Side-chain swaps in a nanobody against a bacterial phosphoesterase

The target was a bacterial phosphoesterase: MDEQDYTIGIISDTHGLLRPGVSTVFQDVDLIIHAGDIGSQSVLNELKSMSTVVAVRGNMDHEAWARGLPLTEVAEIGKSLVYVLHDVSRLDLEPSSSGFLAVINGHTHRPLIKKQNGVLYVNPGNSGPGSSNPTVALMHIKDGTLSARVETI

The starting nanobody (both chains numbered sequentially): QVQLQESGGGLVQPGGSLRLSCAASGDFDSINRVGWYRQAPGHQRELVAVKFKSLPDVYTESVKGRFTISRDNARKMVYLQMNSLKPEDTAVYYCNAANRSASGYRPSDQSYWGQGTQVTVSS

The predicted pose of the binder on its target:
Amino acid sequence: MDEQDYTIGIISDTHGLLRPGVSTVFQDVDLIIHAGDIGSQSVLNELKSMSTVVAVRGNMDHEAWARGLPLTEVAEIGKSLVYVLHDVSRLDLEPSSSGFLAVINGHTHRPLIKKQNGVLYVNPGNSGPGSSNPTVALMHIKDGTLSARVETI
Amino acid sequence: QVQLQESGGGLVQPGGSLRLSCAASGDFDSINRVGWYRQAPGHQRELVAVKFKSLPDVYTESVKGRFTISRDNARKMVYLQMNSLKPEDTAVYYCNAANRSASGYRPSDQSYWGQGTQVTVSS
Repeated sequence: MDEQDYTIGIISDTHGLLRPGVSTVFQDVDLIIHAGDIGSQSVLNELKSMSTVVAVRGNMDHEAWARGLPLTEVAEIGKSLVYVLHDVSRLDLEPSSSGFLAVINGHTHRPLIKKQNGVLYVNPGNSGPGSSNPTVALMHIKDGTLSARVETI
Repeated sequence: QVQLQESGGGLVQPGGSLRLSCAASGDFDSINRVGWYRQAPGHQRELVAVKFKSLPDVYTESVKGRFTISRDNARKMVYLQMNSLKPEDTAVYYCNAANRSASGYRPSDQSYWGQGTQVTVSS
């Protein structure tokens, strides 16, 4: 059984702008998760040039390029399951009983990290053009234990 | 490279059953994650079920207990058994397959989609 650590870059609500600082913060991540409201295909393509991207559709992603983005997605990271959706109020399964260790979301533009019923909830905050304090998050998985922190960009 | 083709959709009455099939061509042996998604008219694509190599299957709450995802490596097939069908299950169903590395996600990882099969549940 391989004991491998993972670092996940978490970003949301880019609204068509990928700030230069994102590439620095996400330099050595194993995966990028975009929790929706991407805003343009160019943002998604830039993220894909940095790492593999798991992305979901946000409420503002209604153009043709976003048509195939799912509302929800499952990320398997080693032996850890992570659920991704833009608006956590629309959660369509019970994460703890479904075996999820984390739920990644966005929408509110407010960074938040909290643990509830053994599940880590991570909202990376707003990284888009209108933010006076743009943020992303980094999540670490070490021996199946998840932690996260918000990073100002 | 993998190509996926769904079949088995159709018109069915509420309470009925359908079995969706997804035939894979190409390097199916490298695929370690399979899934089904659906998209109703005017709605966005949503996850239905995912099967992993060594983790429990995942289902959304609306289909849990009614739908079963399965995989047949010898036939290069993915299936979705749908029981107790309801009008809200009406959608185009898409097969998804992915090759994920042991570390989870690397740039060389691949994901593939089928063209979809229509399921209509109405009396």

All structures and binding effects described here came from calculation, not experiment.

The first mutant had arginine in place of Asn32 in CDR1 and aspartate in place of Ser111 in CDR3. It was predicted to bind better and became the baseline. Asn32 had made no steady contact, whereas the longer, positive arginine formed a salt bridge with the target's Glu76. Position 111 made no lasting contact either way, so the bridge was the likelier cause, though neither swap was tested alone.

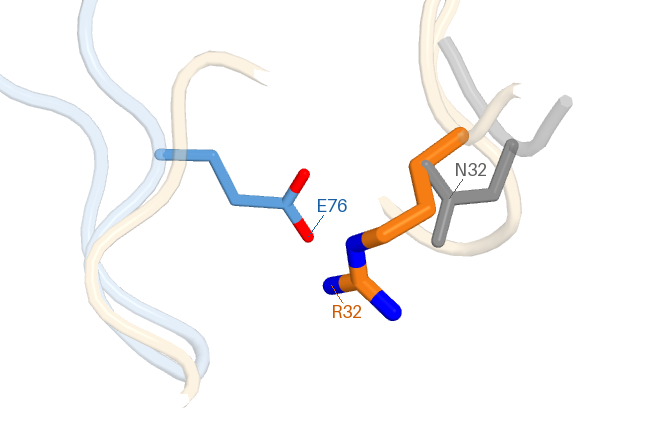
Arginine in place of Asn32 beside Glu76, with the old side chain gray, the new one orange and the target blue. The close-ups each come from a single predicted structure, whose polar contacts are dashed; the discussion ignores those that don't recur across predictions.

Lysine in place of Arg32, with leucine in place of Pro107 in CDR3, was disfavored by the calculation. Lysine kept the charge but lost the bridge to the target's Glu76, perhaps for want of arginine's reach. Leu107 made a backbone hydrogen bond to the target's Thr52, which proline had only grazed, but removing proline may also have loosened the loop.

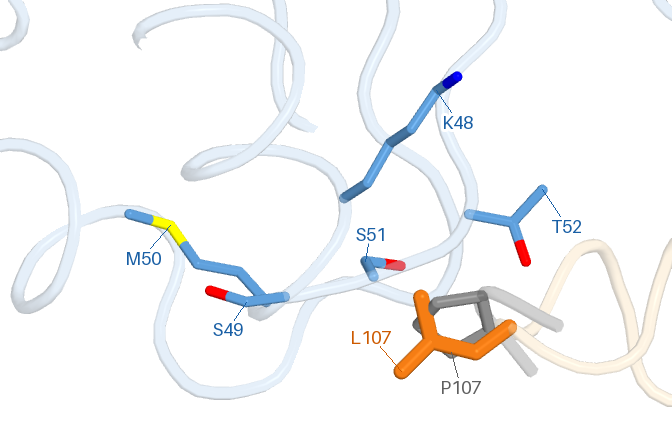
Leucine in place of Pro107, with target residues Lys48 through Thr52.

With lysine in place of Arg33 in CDR1, the predicted effect was positive, and this mutant became the baseline. Lysine kept the salt bridge to the target's Glu73 but gave up a hydrogen bond to the backbone of Val74. The binder's Leu47 now packed against Glu73, so the slimmer side chain may have let its neighbors settle.

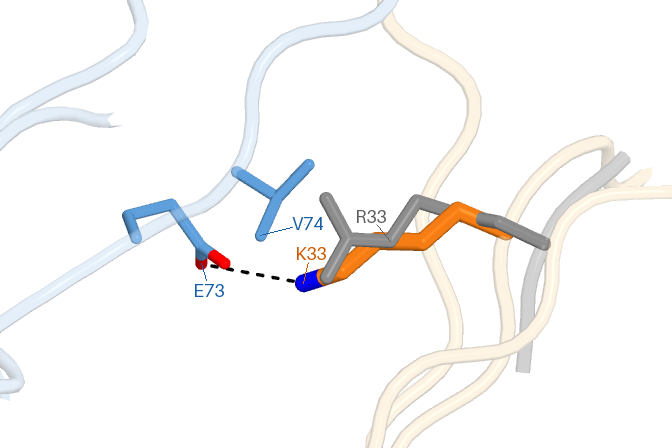
Lysine in place of Arg33, with the target's Glu73 and Val74.

The mutant with alanine in place of Val58 in CDR2 was predicted to bind far worse. Valine had rested against the target's Val74 and Phe100, while alanine reached only Phe100. The binder's Thr60 also lost contact with the target's Asp92. New contacts from the binder's Leu47 and Val50 apparently could not compensate for an underfilled hydrophobic patch.

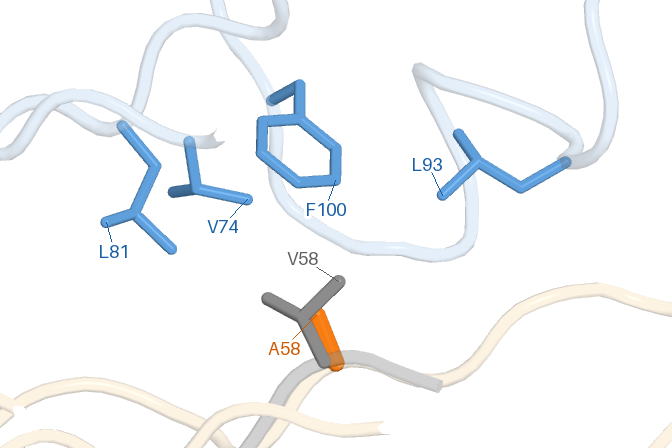
Alanine in place of Val58, with the target's Val74, Leu81, Leu93 and Phe100.

Histidine in place of Ala102 in CDR3 had a negative predicted effect. Alanine had nestled against the target's Tyr6 and Ile77, but histidine lay against Glu76 instead. Its polar ring probably suited the original, largely hydrophobic spot poorly.

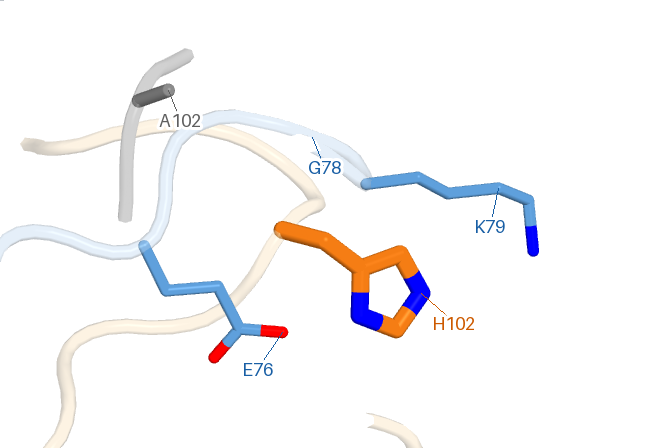
Histidine in place of Ala102 near the target's Glu76, Gly78 and Lys79, with the old binder laid onto the new pose.

Lysine in place of Leu55 in CDR2, together with tyrosine in place of Arg100 in CDR3, left predicted binding about the same, and the baseline stayed. Lys55 retained leucine's packing on the target's Glu76, Lys79 and Leu81, adding a salt bridge to Glu76 and a hydrogen bond to the Gly78 backbone. Arg100 had touched the target's Thr52 and paired with Glu73, whereas tyrosine merely leaned on Val54 and Glu73. One bridge gained may have offset another lost.

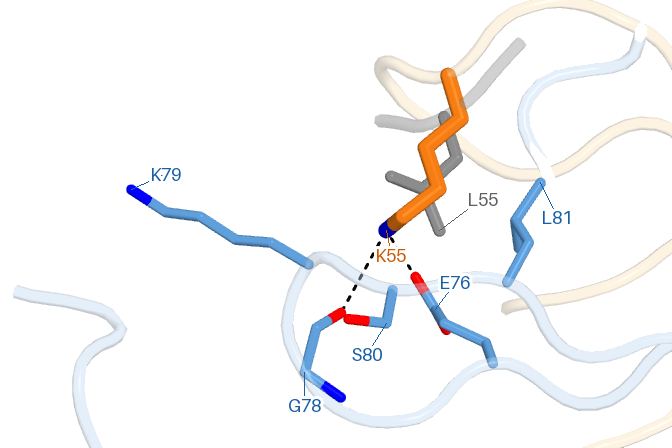
Lysine in place of Leu55, with the target's Glu76 and Gly78 through Leu81.

Isoleucine in place of both Leu55 and the CDR3 residue Ser103 was strongly disfavored by the calculation. Ile55 still met the target's Glu76 and Leu81 but lost Lys79, possibly because it branches nearer the backbone than leucine or lysine. Ile103 only brushed the target's Asp30, where serine had made no steady contact. Either swap could have been responsible.

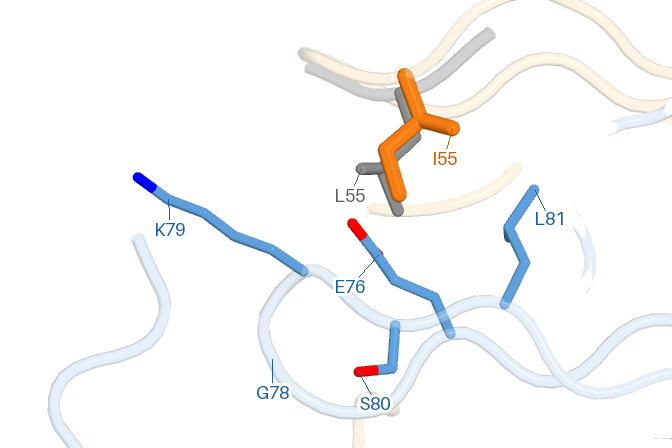
Isoleucine in place of Leu55, with the target's Glu76 and Gly78 through Leu81.

With tyrosine in place of Val58, the nanobody was predicted to bind much worse. No reliable pose emerged, so there were no new contacts to interpret. The ring may have been too large for valine's space by the target's Val74 and Phe100. Taken with the alanine mutant, this suggested a narrow tolerance for size.

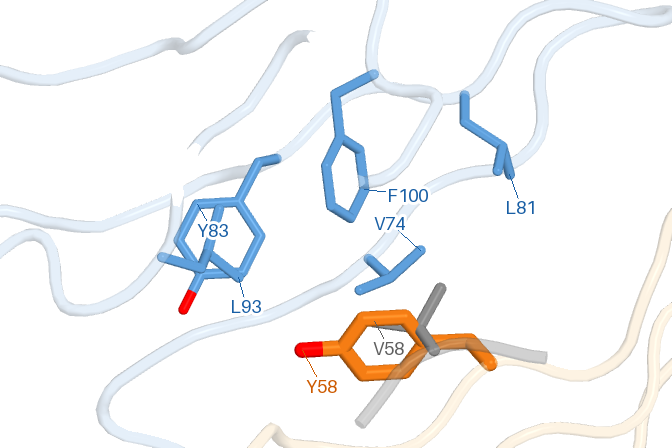
Tyrosine in place of Val58, with the target's Val74, Leu81, Tyr83, Leu93 and Phe100.

For serine in place of Phe52 in CDR2, plus glycine in place of Ser103, the predicted effect was strongly negative. Phenylalanine had covered the target's Val74, Glu76 and Leu81, while serine offered only a hydrogen bond to Glu76. Gly103 gained a backbone-to-backbone hydrogen bond with the target's Asp30, but the lost hydrophobic cover probably mattered more.

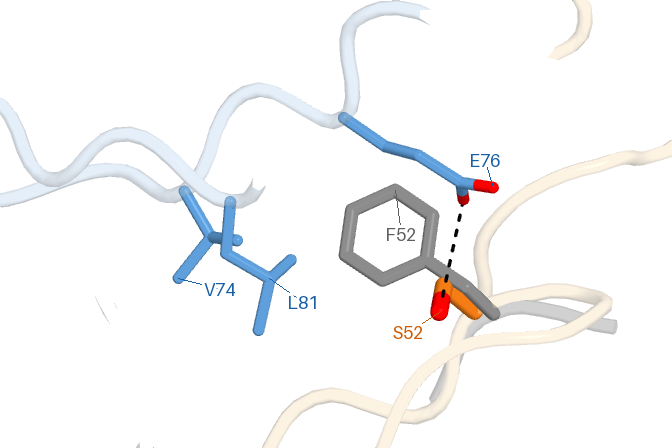
Serine in place of Phe52, with the target's Val74, Glu76 and Leu81.

The calculation favored leucine in place of Phe52, again with glycine in place of Ser103, and both were carried forward. Gly103 made the same backbone bond with the target's Asp30. Leucine only lightly touched phenylalanine's former partners, and the binder's Tyr37 and Leu47 stopped packing on the target's Glu73, so the contacts explained the gain poorly. This mutant differed from the previous one only at position 52, showing that leucine was much preferred to serine, though not necessarily to phenylalanine.

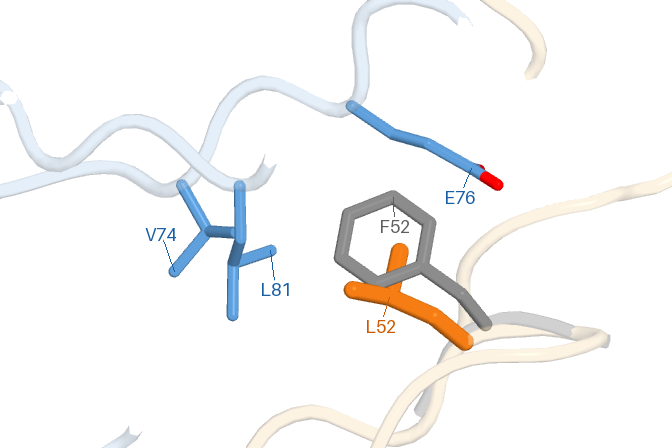
Leucine in place of Phe52, with the target's Val74, Glu76 and Leu81.

Tyrosine in place of Leu52, with serine in place of Gly103, was predicted to bind worse. Tyrosine packed more fully, against the target's Val74, Ala75, Glu76 and Leu81, and hydrogen bonded to the Val74 backbone. Serine kept the backbone bond with the target's Asp30. Richer contacts thus did not guarantee a better prediction; burying the tyrosine hydroxyl or losing glycine's flexibility may have carried a cost.

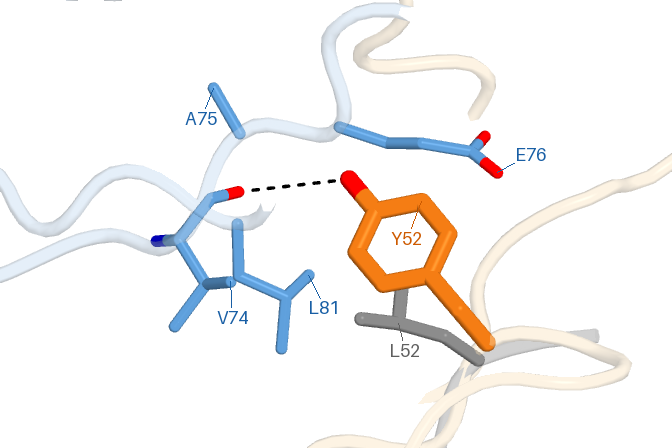
Tyrosine in place of Leu52, with the target's Val74, Ala75, Glu76 and Leu81.

The predicted effect of phenylalanine in place of Leu52 and isoleucine in place of Ala102 was about neutral, and neither was kept. Phenylalanine restored firm packing on the target's Val74, Glu76 and Leu81, while isoleucine met Tyr6, Asp30 and Ile77, as alanine had. Both sites seemed to accept a larger hydrophobic residue, unless the two effects canceled.

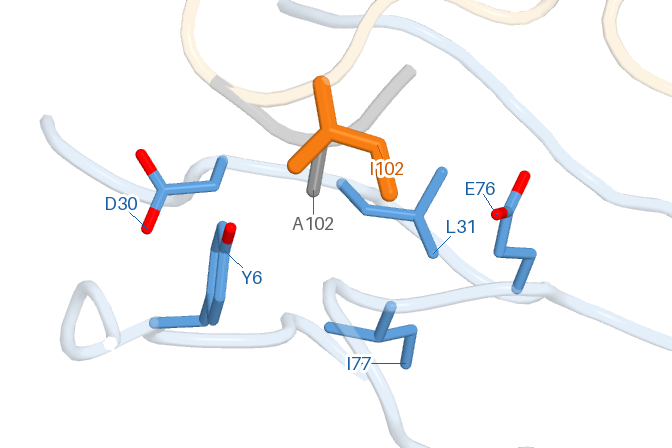
Isoleucine in place of Ala102, with the target's Tyr6, Asp30, Leu31, Glu76 and Ile77.

Histidine in place of Ala102, now with threonine in place of Arg106 in CDR3, was heavily disfavored by the calculation. Histidine again left the target's Tyr6 and Ile77, and also Asp30, settling against Leu31 with a backbone hydrogen bond to Glu76. Thr106 lost arginine's faint contact with the target's Thr52. Histidine had been disfavored alone, so it probably explained part of the drop.

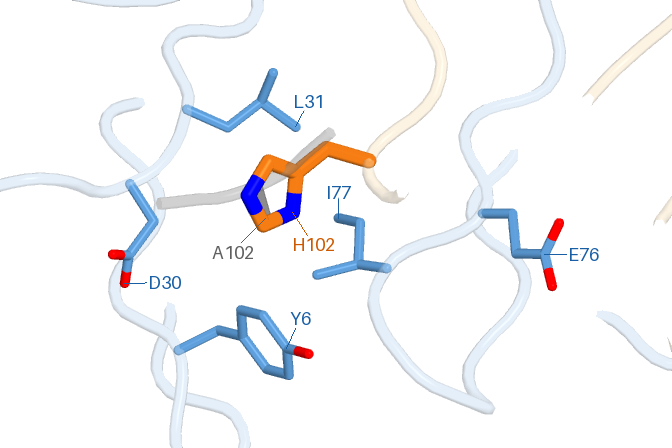
Histidine in place of Ala102, with the target's Tyr6, Asp30, Leu31, Glu76 and Ile77.

The mutant with arginine in place of Lys33 and tyrosine in place of Arg100 was predicted to bind far worse. Arg33 kept the bridge to the target's Glu73 and regained its hydrogen bond to the Val74 backbone. Tyr100 held on to the target's Val54 but lost Thr52 and its own bridge to Glu73. Arginine had already fared worse than lysine at position 33, and this time no Lys55 was present to offset the lost bridge, so both swaps plausibly contributed.

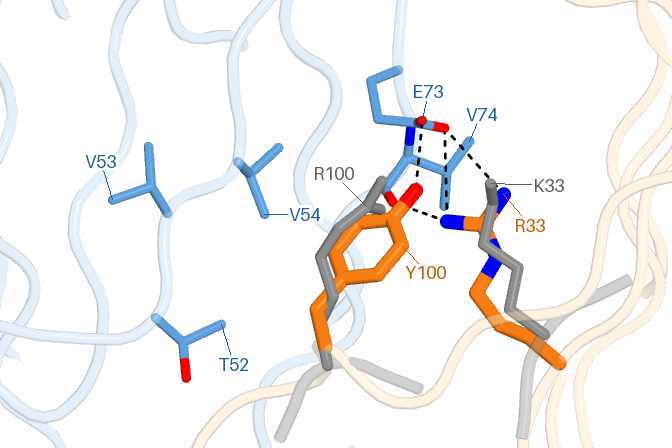
Tyrosine in place of Arg100 and arginine in place of Lys33, with the target's Thr52, Val53, Val54, Glu73 and Val74.

Lysine in place of Gly103 made little difference to predicted binding and was not kept. It traded the backbone bond with the target's Asp30 for packing on Tyr6 and Asp30 and a hydrogen bond to the Asp5 backbone, apparently an even exchange.

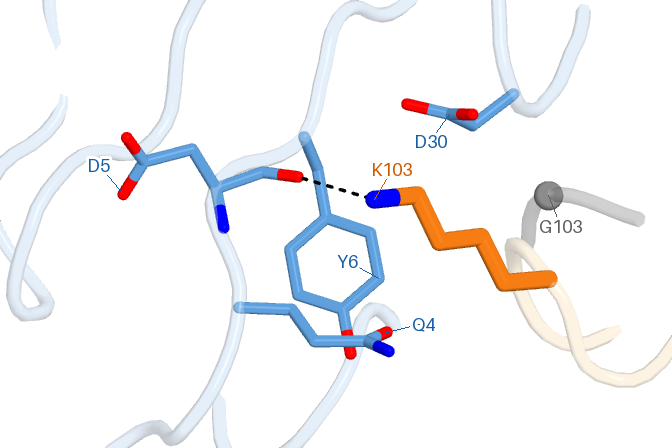
Lysine in place of Gly103, with the target's Gln4, Asp5, Tyr6 and Asp30.

The best design carried Arg32, Lys33, Leu52, Gly103 and Asp111, and was predicted to bind far better than the starting nanobody, with a confidently modeled interface: QVQLQESGGGLVQPGGSLRLSCAASGDFDSIRKVGWYRQAPGHQRELVAVKLKSLPDVYTESVKGRFTISRDNARKMVYLQMNSLKPEDTAVYYCNAANRSAGGYRPSDQDYWGQGTQVTVSS

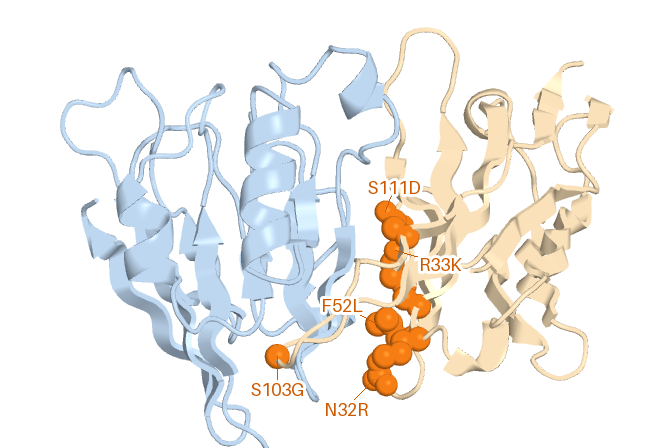
The final complex, with the target pale blue, the binder pale orange and side chains that differ from the start as orange spheres.

Overall, the predictions favored positive charges facing the target's acidic strand: the binder's Arg32 toward Glu76, and its Lys33 and Arg100 toward Glu73. Arginine and lysine were not interchangeable. Beside these bridges, the target's Val74, Leu81 and Phe100 called for well-sized hydrophobic partners: valine at binder position 58, leucine or phenylalanine at 52, and leucine, or possibly lysine, at 55. Near the target's Tyr6, Asp30 and Ile77, alanine or isoleucine suited binder position 102, and glycine or lysine suited 103. The framework's Tyr37, Gln44, Arg45, Thr60 and Glu61 also met the target but were never varied.

The predictions argued against alanine or tyrosine at binder position 58, serine at 52 and histidine at 102. Less certainly, since these were tested only in pairs, they disfavored lysine at 32, tyrosine at 52, isoleucine at 55 and an uncompensated loss of Arg100.